Substitutions in a minibinder against a bacterial Abi family protein

The target, a bacterial Abi family protein or possibly one domain of it: MEQYRKPPLTYAQQIDLLASRGLQVSDHVRAEQFLSQVNYYRFSAYCLPFEARRHQFKSNVKFEDIQKLYEFDRRLRFLIDEAVGTCT

The starting design, a minibinder of 91 residues: GDKEKIKGERFFIKKGRKKDIIAFLKILRDLIRNRNFEKAKKVAKKIKELLKELKELAKILKDVSKSEAKVLEKIIKEFERALKKMIRFLN

Backbone model:
């Protein structure tokens, strides 16, 4: 039994969706590359602090602002993991 | 209903991340209590680097939300105060 499935969004389509929600994207190529490494679902979790309401970004939010939050979270996890290893 | 949604969960340093930073400070405290001052100095330096990164992030957040930036700045000052108290035992 087969079911029709819609094709998943391309990275370009994901960026267009984010831009339609008010995200400022100045370098689409870099943004697509970042999403290819992080994936859309993980990225979307870091969008939440920058939203004024569901699916609507606050004014002047740039893609790079969200990247910095992601990189901060990764660095925090790394530092905590290193500290735990020091204590064992 | 609709009101549960967003306040605390939308602060980008979630309560879980605050607890992670507190755990860092507890590790430093325990190293000092055990008189492991060489490791304590290394951990203190890494906490200072983390706080520098939080300050840069707070500058970015000011341009987006002054109210959330003020909350983050308050948390940073609390952690800086705690770190300063512990560093006194390293001299």
């Amino acid at each position: 039994m087969e079911q029709y499935r819609k094709p998943p969004l391309t990275y370009a389509q994901q960026i267009d969706l984010l831009a339609s929600r008010g995200l400022q994207v100045s370098d689409h190529v870099r943004a697509e590359q970042f999403l290819s490494q992080v994936n859309y679902y993980r990225f979307s979790a870091y969008c939440l602090p920058f939203e004024a309401r569901r699916h609507q970004f606050k004014s002047n939010v740039k893609f790079e602002d969200i990247q910095k939050l992601y990189e901060f979270d990764r660095r925090l996890r790394f530092l905590i993991d290193e500290a735990v290893g020091t204590c064992t | 209903g609709d009101k549960e949604k967003i306040k605390g969960e939308r602060f980008f340093i979630k309560k879980g991340r605050k607890k992670d930073i507190i755990a860092f400070l507890k590790i430093l405290r325990d190293l000092i209590r055990n008189r492991n001052f060489e490791k304590a100095k290394k951990v203190a330096k890494k906490i200072k680097e983390l706080l520098k990164e939080l300050k840069e992030l707070a500058k970015i957040l000011k341009d987006v939300s002054k109210s959330e930036a003020k909350v983050l700045e308050k948390i940073i000052k609390e952690f800086e105060r705690a770190l300063k108290k512990m560093i006194r035992f390293l001299n």

The site is mostly helical. Target residues F72, L76, L79, I80 and A83 form a hydrophobic strip, bordered by the charged D73, R75 and E82. The binder covers the strip with F24 and I27 from helix 2 and L50, L54 and L57 from helix 3. Along the edges, salt bridges join binder R17 to target D73, binder K46 to target E82, and binder E49 and E53 to target R75. Beyond one end of the strip lie target P49, F50 and K58, and at the other are target T86 and C87.

All structures here are modeled, so every effect on binding is a prediction rather than a measurement. Each round modifies the best design so far.

Round 1. K39H and E49H, both in helix 3, leave predicted binding about the same. Histidine at 39 rests against target T86 as the lysine does, while histidine at 49 gives up the salt bridge to target R75. Binder I21 also gains contact with target L76. The bridge may be dispensable, or its loss may be offset. The starting design stays.

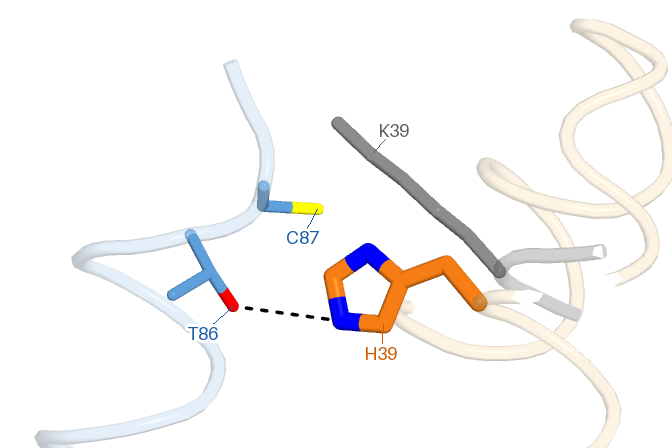
K39H beside target T86 and C87, with the old side chain in gray, the new one in orange and target residues in blue. Only one of the repeated predictions is pictured each time, with dashes for its possible hydrogen bonds; the discussion ignores those that don't recur across predictions.

Round 2. With I27V in helix 2 and L54F in helix 3, the binder is predicted to bind more weakly. Originally I27 meets target A83 and C87, and L54 meets target F72. The variant cannot be placed reliably on the target, so a shorter reach at 27 and crowding at 54 are only possible explanations. Neither substitution is kept.

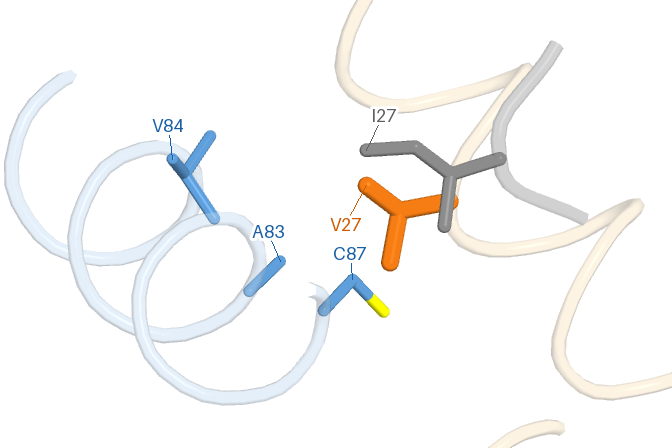
I27V with target A83, V84 and C87.

Round 3. The pair R10L, in a loop, and I13F, in helix 1, is computed to be unfavorable and is dropped. R10 only grazes target L48, and I13 has no consistent partner on the target. The variant's position is uncertain, and these sparse contacts do not explain the loss.

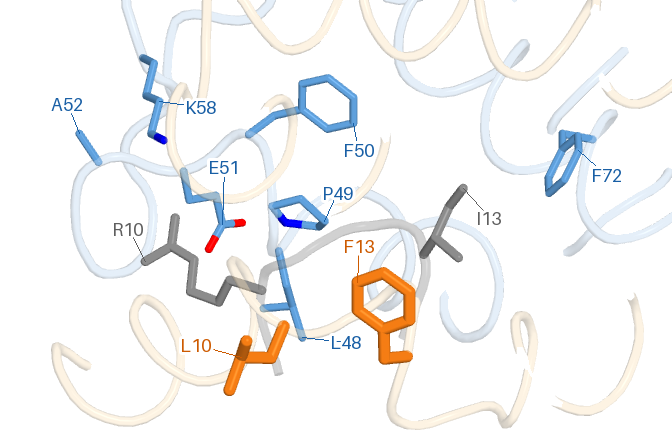
R10L and I13F with target residues including L48, P49 and F50.

Round 4. K46Y in helix 3 and E68R in helix 4 give a design predicted to bind more weakly. K46 lies along target L79 and pairs with target E82, while E68 pairs with target K58. Removing one charge and reversing the other plausibly costs both salt bridges, although no dependable model of the new complex emerges. Both original residues remain.

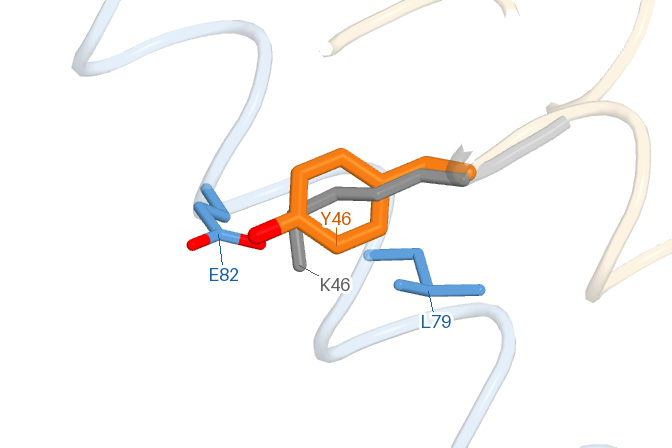
K46Y near target L79 and E82, with the variant laid onto the earlier design's pose.

Round 5. Shortening two helix 3 side chains through E53D and L57A is computed to be unfavorable. E53 forms a salt bridge with target R75, and L57 covers part of target F72. The smaller residues may fall short of these partners, but how the variant sits is unresolved. The starting design is still the best design so far.

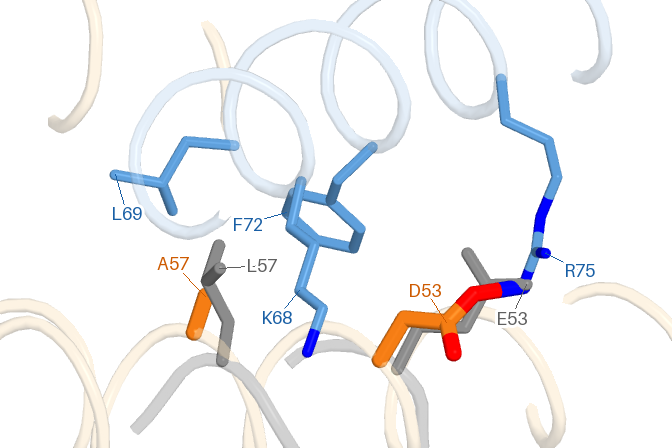
E53D and L57A with target K68, L69, F72 and R75.

Round 6. With E53G and L61F, both in helix 3, the design is predicted to bind much more tightly. Glycine loses the salt bridge to target R75 and only brushes target F72. Where L61 makes no lasting contact, however, F61 lies against target P49 and F50, and binder I60 now reaches that same phenylalanine. Aromatic rings pack well against proline and other rings, so F61 is the likelier source of the gain, though the two substitutions are not tested apart. Both are carried forward.

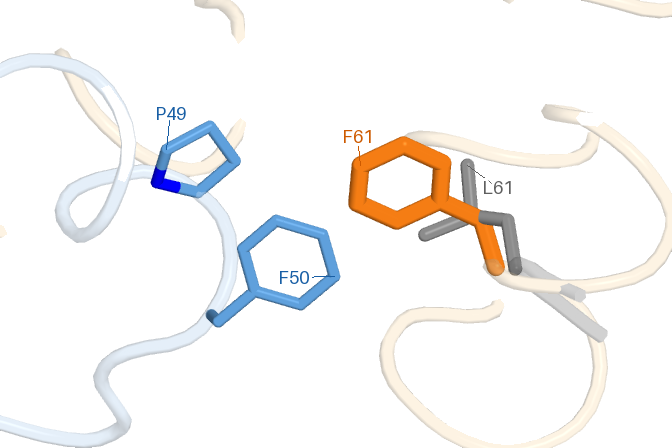
L61F with target P49 and F50.

Round 7. K5R in a loop and F61D in helix 3 are together computed to be strongly unfavorable. K5 has no regular contact with the target, whereas F61 covers target P49 and F50. A small, charged aspartate probably suits that nonpolar patch poorly, though the variant has no trustworthy placement to confirm this. The round 6 design stays.

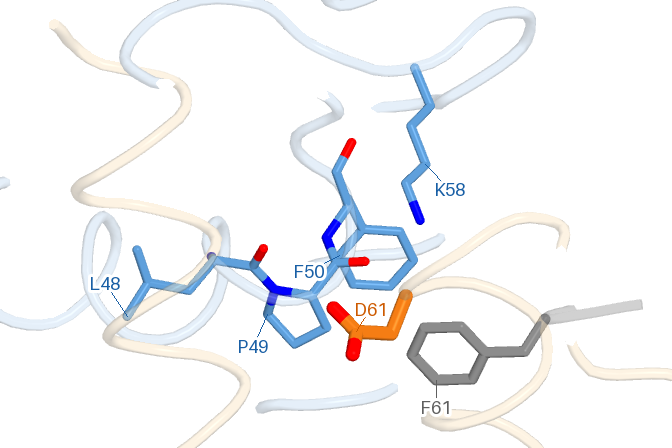
F61D near target L48, P49, F50 and K58, with the variant laid onto the earlier design's pose.

Round 8. A variant carrying F11V in helix 1 and G53Y in helix 3 is predicted to bind more weakly. In the best design so far, F11 touches target Y46, P49 and L69, and valine loses all of these. Tyrosine at 53 gains contact with target F72 and R75. The lost ring may outweigh the added one, or the tyrosine may itself fit awkwardly. Neither is kept.

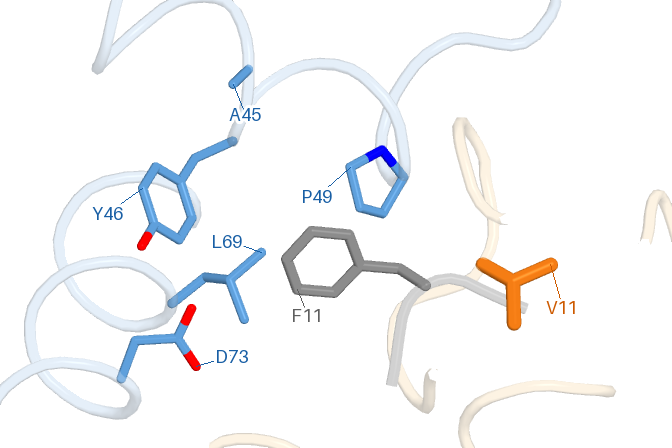
F11V with target A45, Y46, P49, L69 and D73.

Round 9. Combining K5Y in a loop with F12H in helix 1 is computed to be unfavorable. The tyrosine makes only glancing contact with target A45 and Y46, while the more polar histidine loses the contact F12 has with target F72. This looks like a poor exchange for ring-against-ring packing, and the pair is discarded.

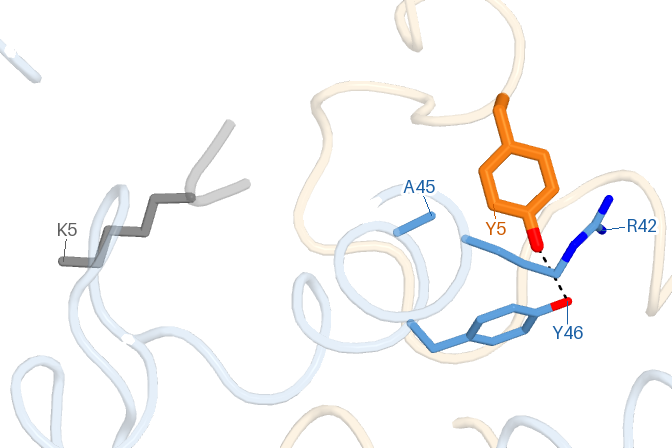
K5Y near target R42, A45 and Y46, with the old binder laid onto the new pose.

Round 10. After L31N in helix 2 and I60R in helix 3, the binder is predicted to bind much more weakly. Asparagine loses the leucine's contact with target C87. Arginine gains a salt bridge to target D65 and a hydrogen bond to the backbone of target N60, but gives up the isoleucine's packing against target F50 and K68. Elsewhere, binder I27 gains target V84, and binder K39 loses a hydrogen bond to the backbone of target T86. The new polar bonds apparently fail to repay these losses, and both substitutions are dropped.

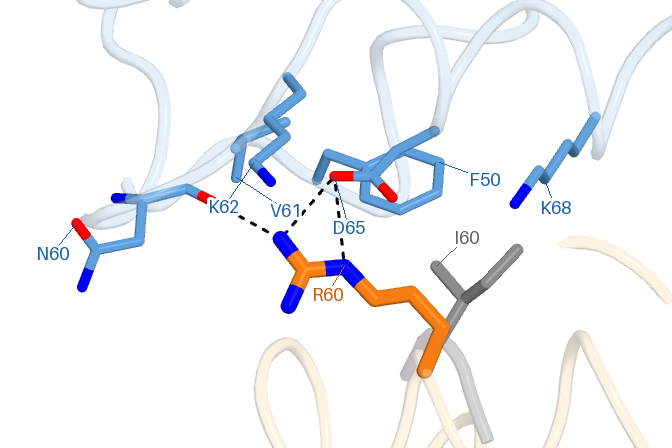
I60R with target residues including F50, N60, D65 and K68.

Round 11. F24I in helix 2 with L54W in helix 3 is computed to be strongly unfavorable. Both positions keep their partners: target L79, I80 and A83 for 24, and target F72 for 54. The losses appear elsewhere, as binder F12 leaves target F72, binder I60 leaves target F50, and binder E49 loses its bridge to target R75. One reading is that the bulky tryptophan shifts the surrounding interface. The round 6 design remains.

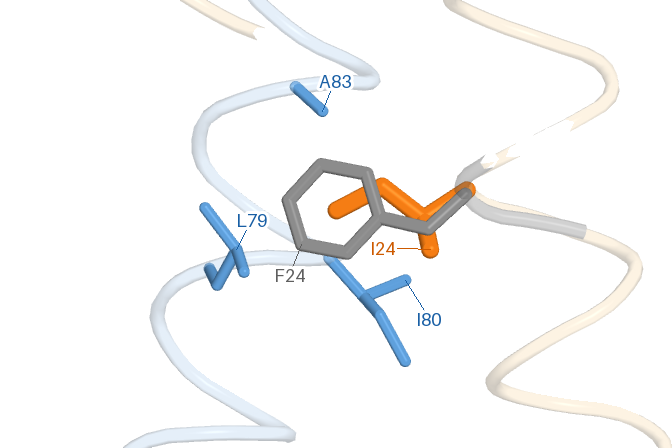
F24I with target L79, I80 and A83.

Round 12. R17Y and F24L, both in helix 2, yield a design predicted to bind much more tightly. Tyrosine replaces the salt bridge to target D73 with a hydrogen bond, keeps target L76 and adds target F72, while binder K15 takes over the pairing with D73. Leucine at 24 holds target L79 and I80 but not A83. Binder F12 moves from target F72 to L69, binder F11 leaves target Y46, and binder E49 no longer bridges to target R75. Tyrosine plausibly suits this border between nonpolar and charged surface, but the gain belongs to the pair. This becomes the best design so far.

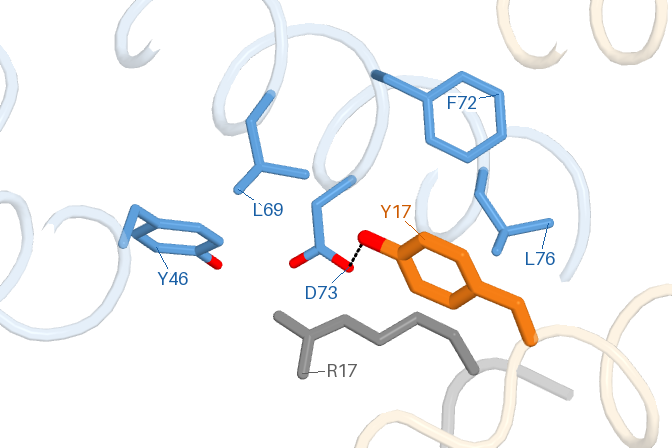
R17Y with target Y46, L69, F72, D73 and L76.

Round 13. R10S in a loop and L31W in helix 2 are computed to be roughly neutral. Neither residue at 10 engages the target. Tryptophan settles against target T86 and C87, which leucine only skims, and binder F11 and K15 gain contact with target Y46. Added contact evidently need not improve predicted binding, and the round 12 design stays.

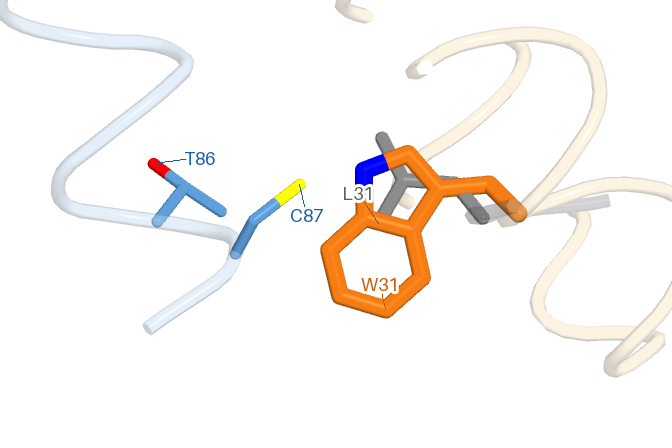
L31W with target T86 and C87.

Round 14. With L50F and L54H in helix 3, the design is predicted to bind much more weakly. Position 50 still meets target F72, R75, L76 and L79, position 54 still meets target F72, and some contacts are added elsewhere. The contacts alone therefore do not explain the result. The phenylalanine may fit less snugly, or a polar histidine may be costly to bury. Both leucines are retained.

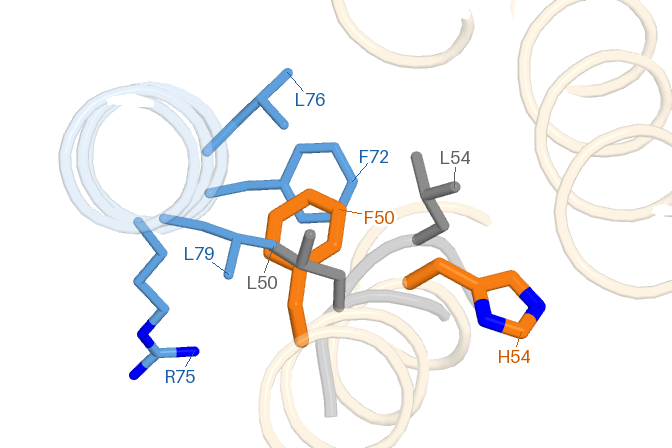
L50F and L54H with target F72, R75, L76 and L79.

Round 15. Introducing D20E in helix 2 and L50E in helix 3 is computed to be unfavorable. Each glutamate keeps the earlier contacts and adds a salt bridge, E20 to target R77 and E50 to target R75. Yet position 50 sits among target F72, L76 and L79, where stripping water from a carboxylate probably costs more than a bridge returns. The pair is not carried forward.

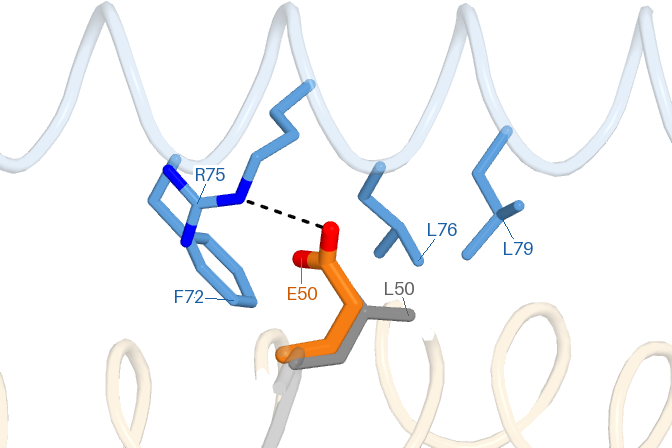
L50E with target F72, R75, L76 and L79.

Round 16. L31G in helix 2 and S65H in a loop produce a variant predicted to bind more weakly. Glycine loses the leucine's faint contact with target T86 and C87. Histidine, like serine, grazes target K58, and it also brushes target P49. Binder L24 leaves target L79, although binder E49 regains its bridge to target R75 and binder V64 reaches target V61. Glycine may loosen helix 2, and neither substitution is kept.

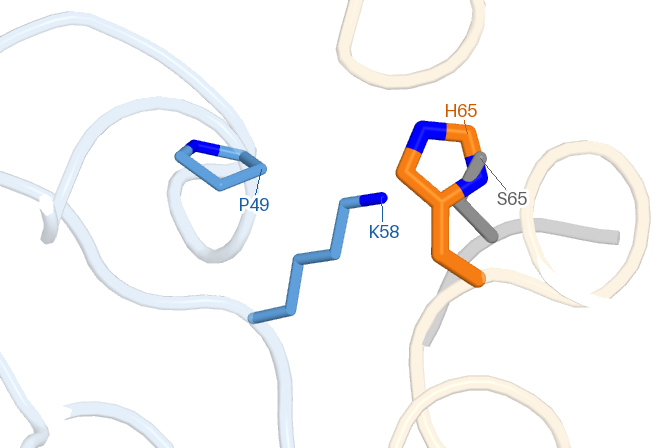
S65H with target P49 and K58.

Round 17. The helix 3 pair I47H and L50G is computed to be strongly unfavorable and is discarded. Histidine loses the isoleucine's marginal contact with target L79. Of the leucine's packing against target F72, R75, L76 and L79, glycine retains only a light touch on F72. The likely cost is a gap over the middle of the strip, perhaps with a less stable helix.

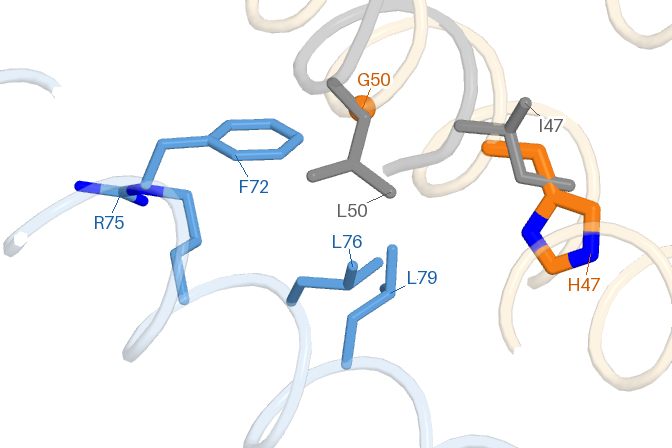
L50G and I47H with target F72, R75, L76 and L79.

The best design overall comes from round 12. It carries R17Y, F24L, E53G and L61F, its interface is modeled with confidence, and it is predicted to bind much more tightly than the starting design.

Its sequence: GDKEKIKGERFFIKKGYKKDIIALLKILRDLIRNRNFEKAKKVAKKIKELLKGLKELAKIFKDVSKSEAKVLEKIIKEFERALKKMIRFLN

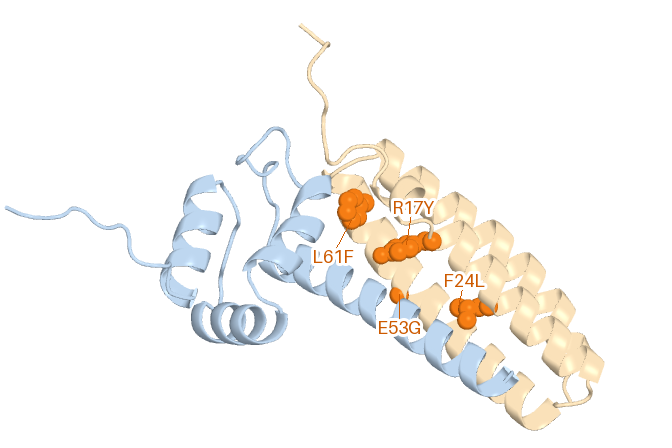
The whole final complex, with the target in pale blue, the binder in pale orange and side chains that differ from the start as orange spheres.

Against this target, the predictions favor medium-sized aliphatic side chains over the hydrophobic strip. Binder L50, L54 and L57 gather around target F72, with L50 also covering target L76 and L79. Binder L24 and I27 continue the cover over target I80, A83 and C87.

Aromatic residues are favored at the margin of the strip and beyond its end. Binder Y17 offers a ring to target F72 and a hydrogen bond to target D73. Binder F61 covers target P49 and F50, supported by the aliphatic I60 and V64, while binder F11 and F12 meet target L69. At the rim, the positive charges of binder K15 and K46 answer target D73 and E82, whereas a salt bridge to target R75 appears unnecessary.

Because substitutions come in pairs, the lessons for single positions are inferences. The predictions argue against charge, glycine or a larger ring at binder position 50, ring side chains at 54, charged residues at 60 and 61, and removing the phenylalanines at 11 and 12. Above all, they favor keeping well-fitted nonpolar packing over trading it for an extra salt bridge.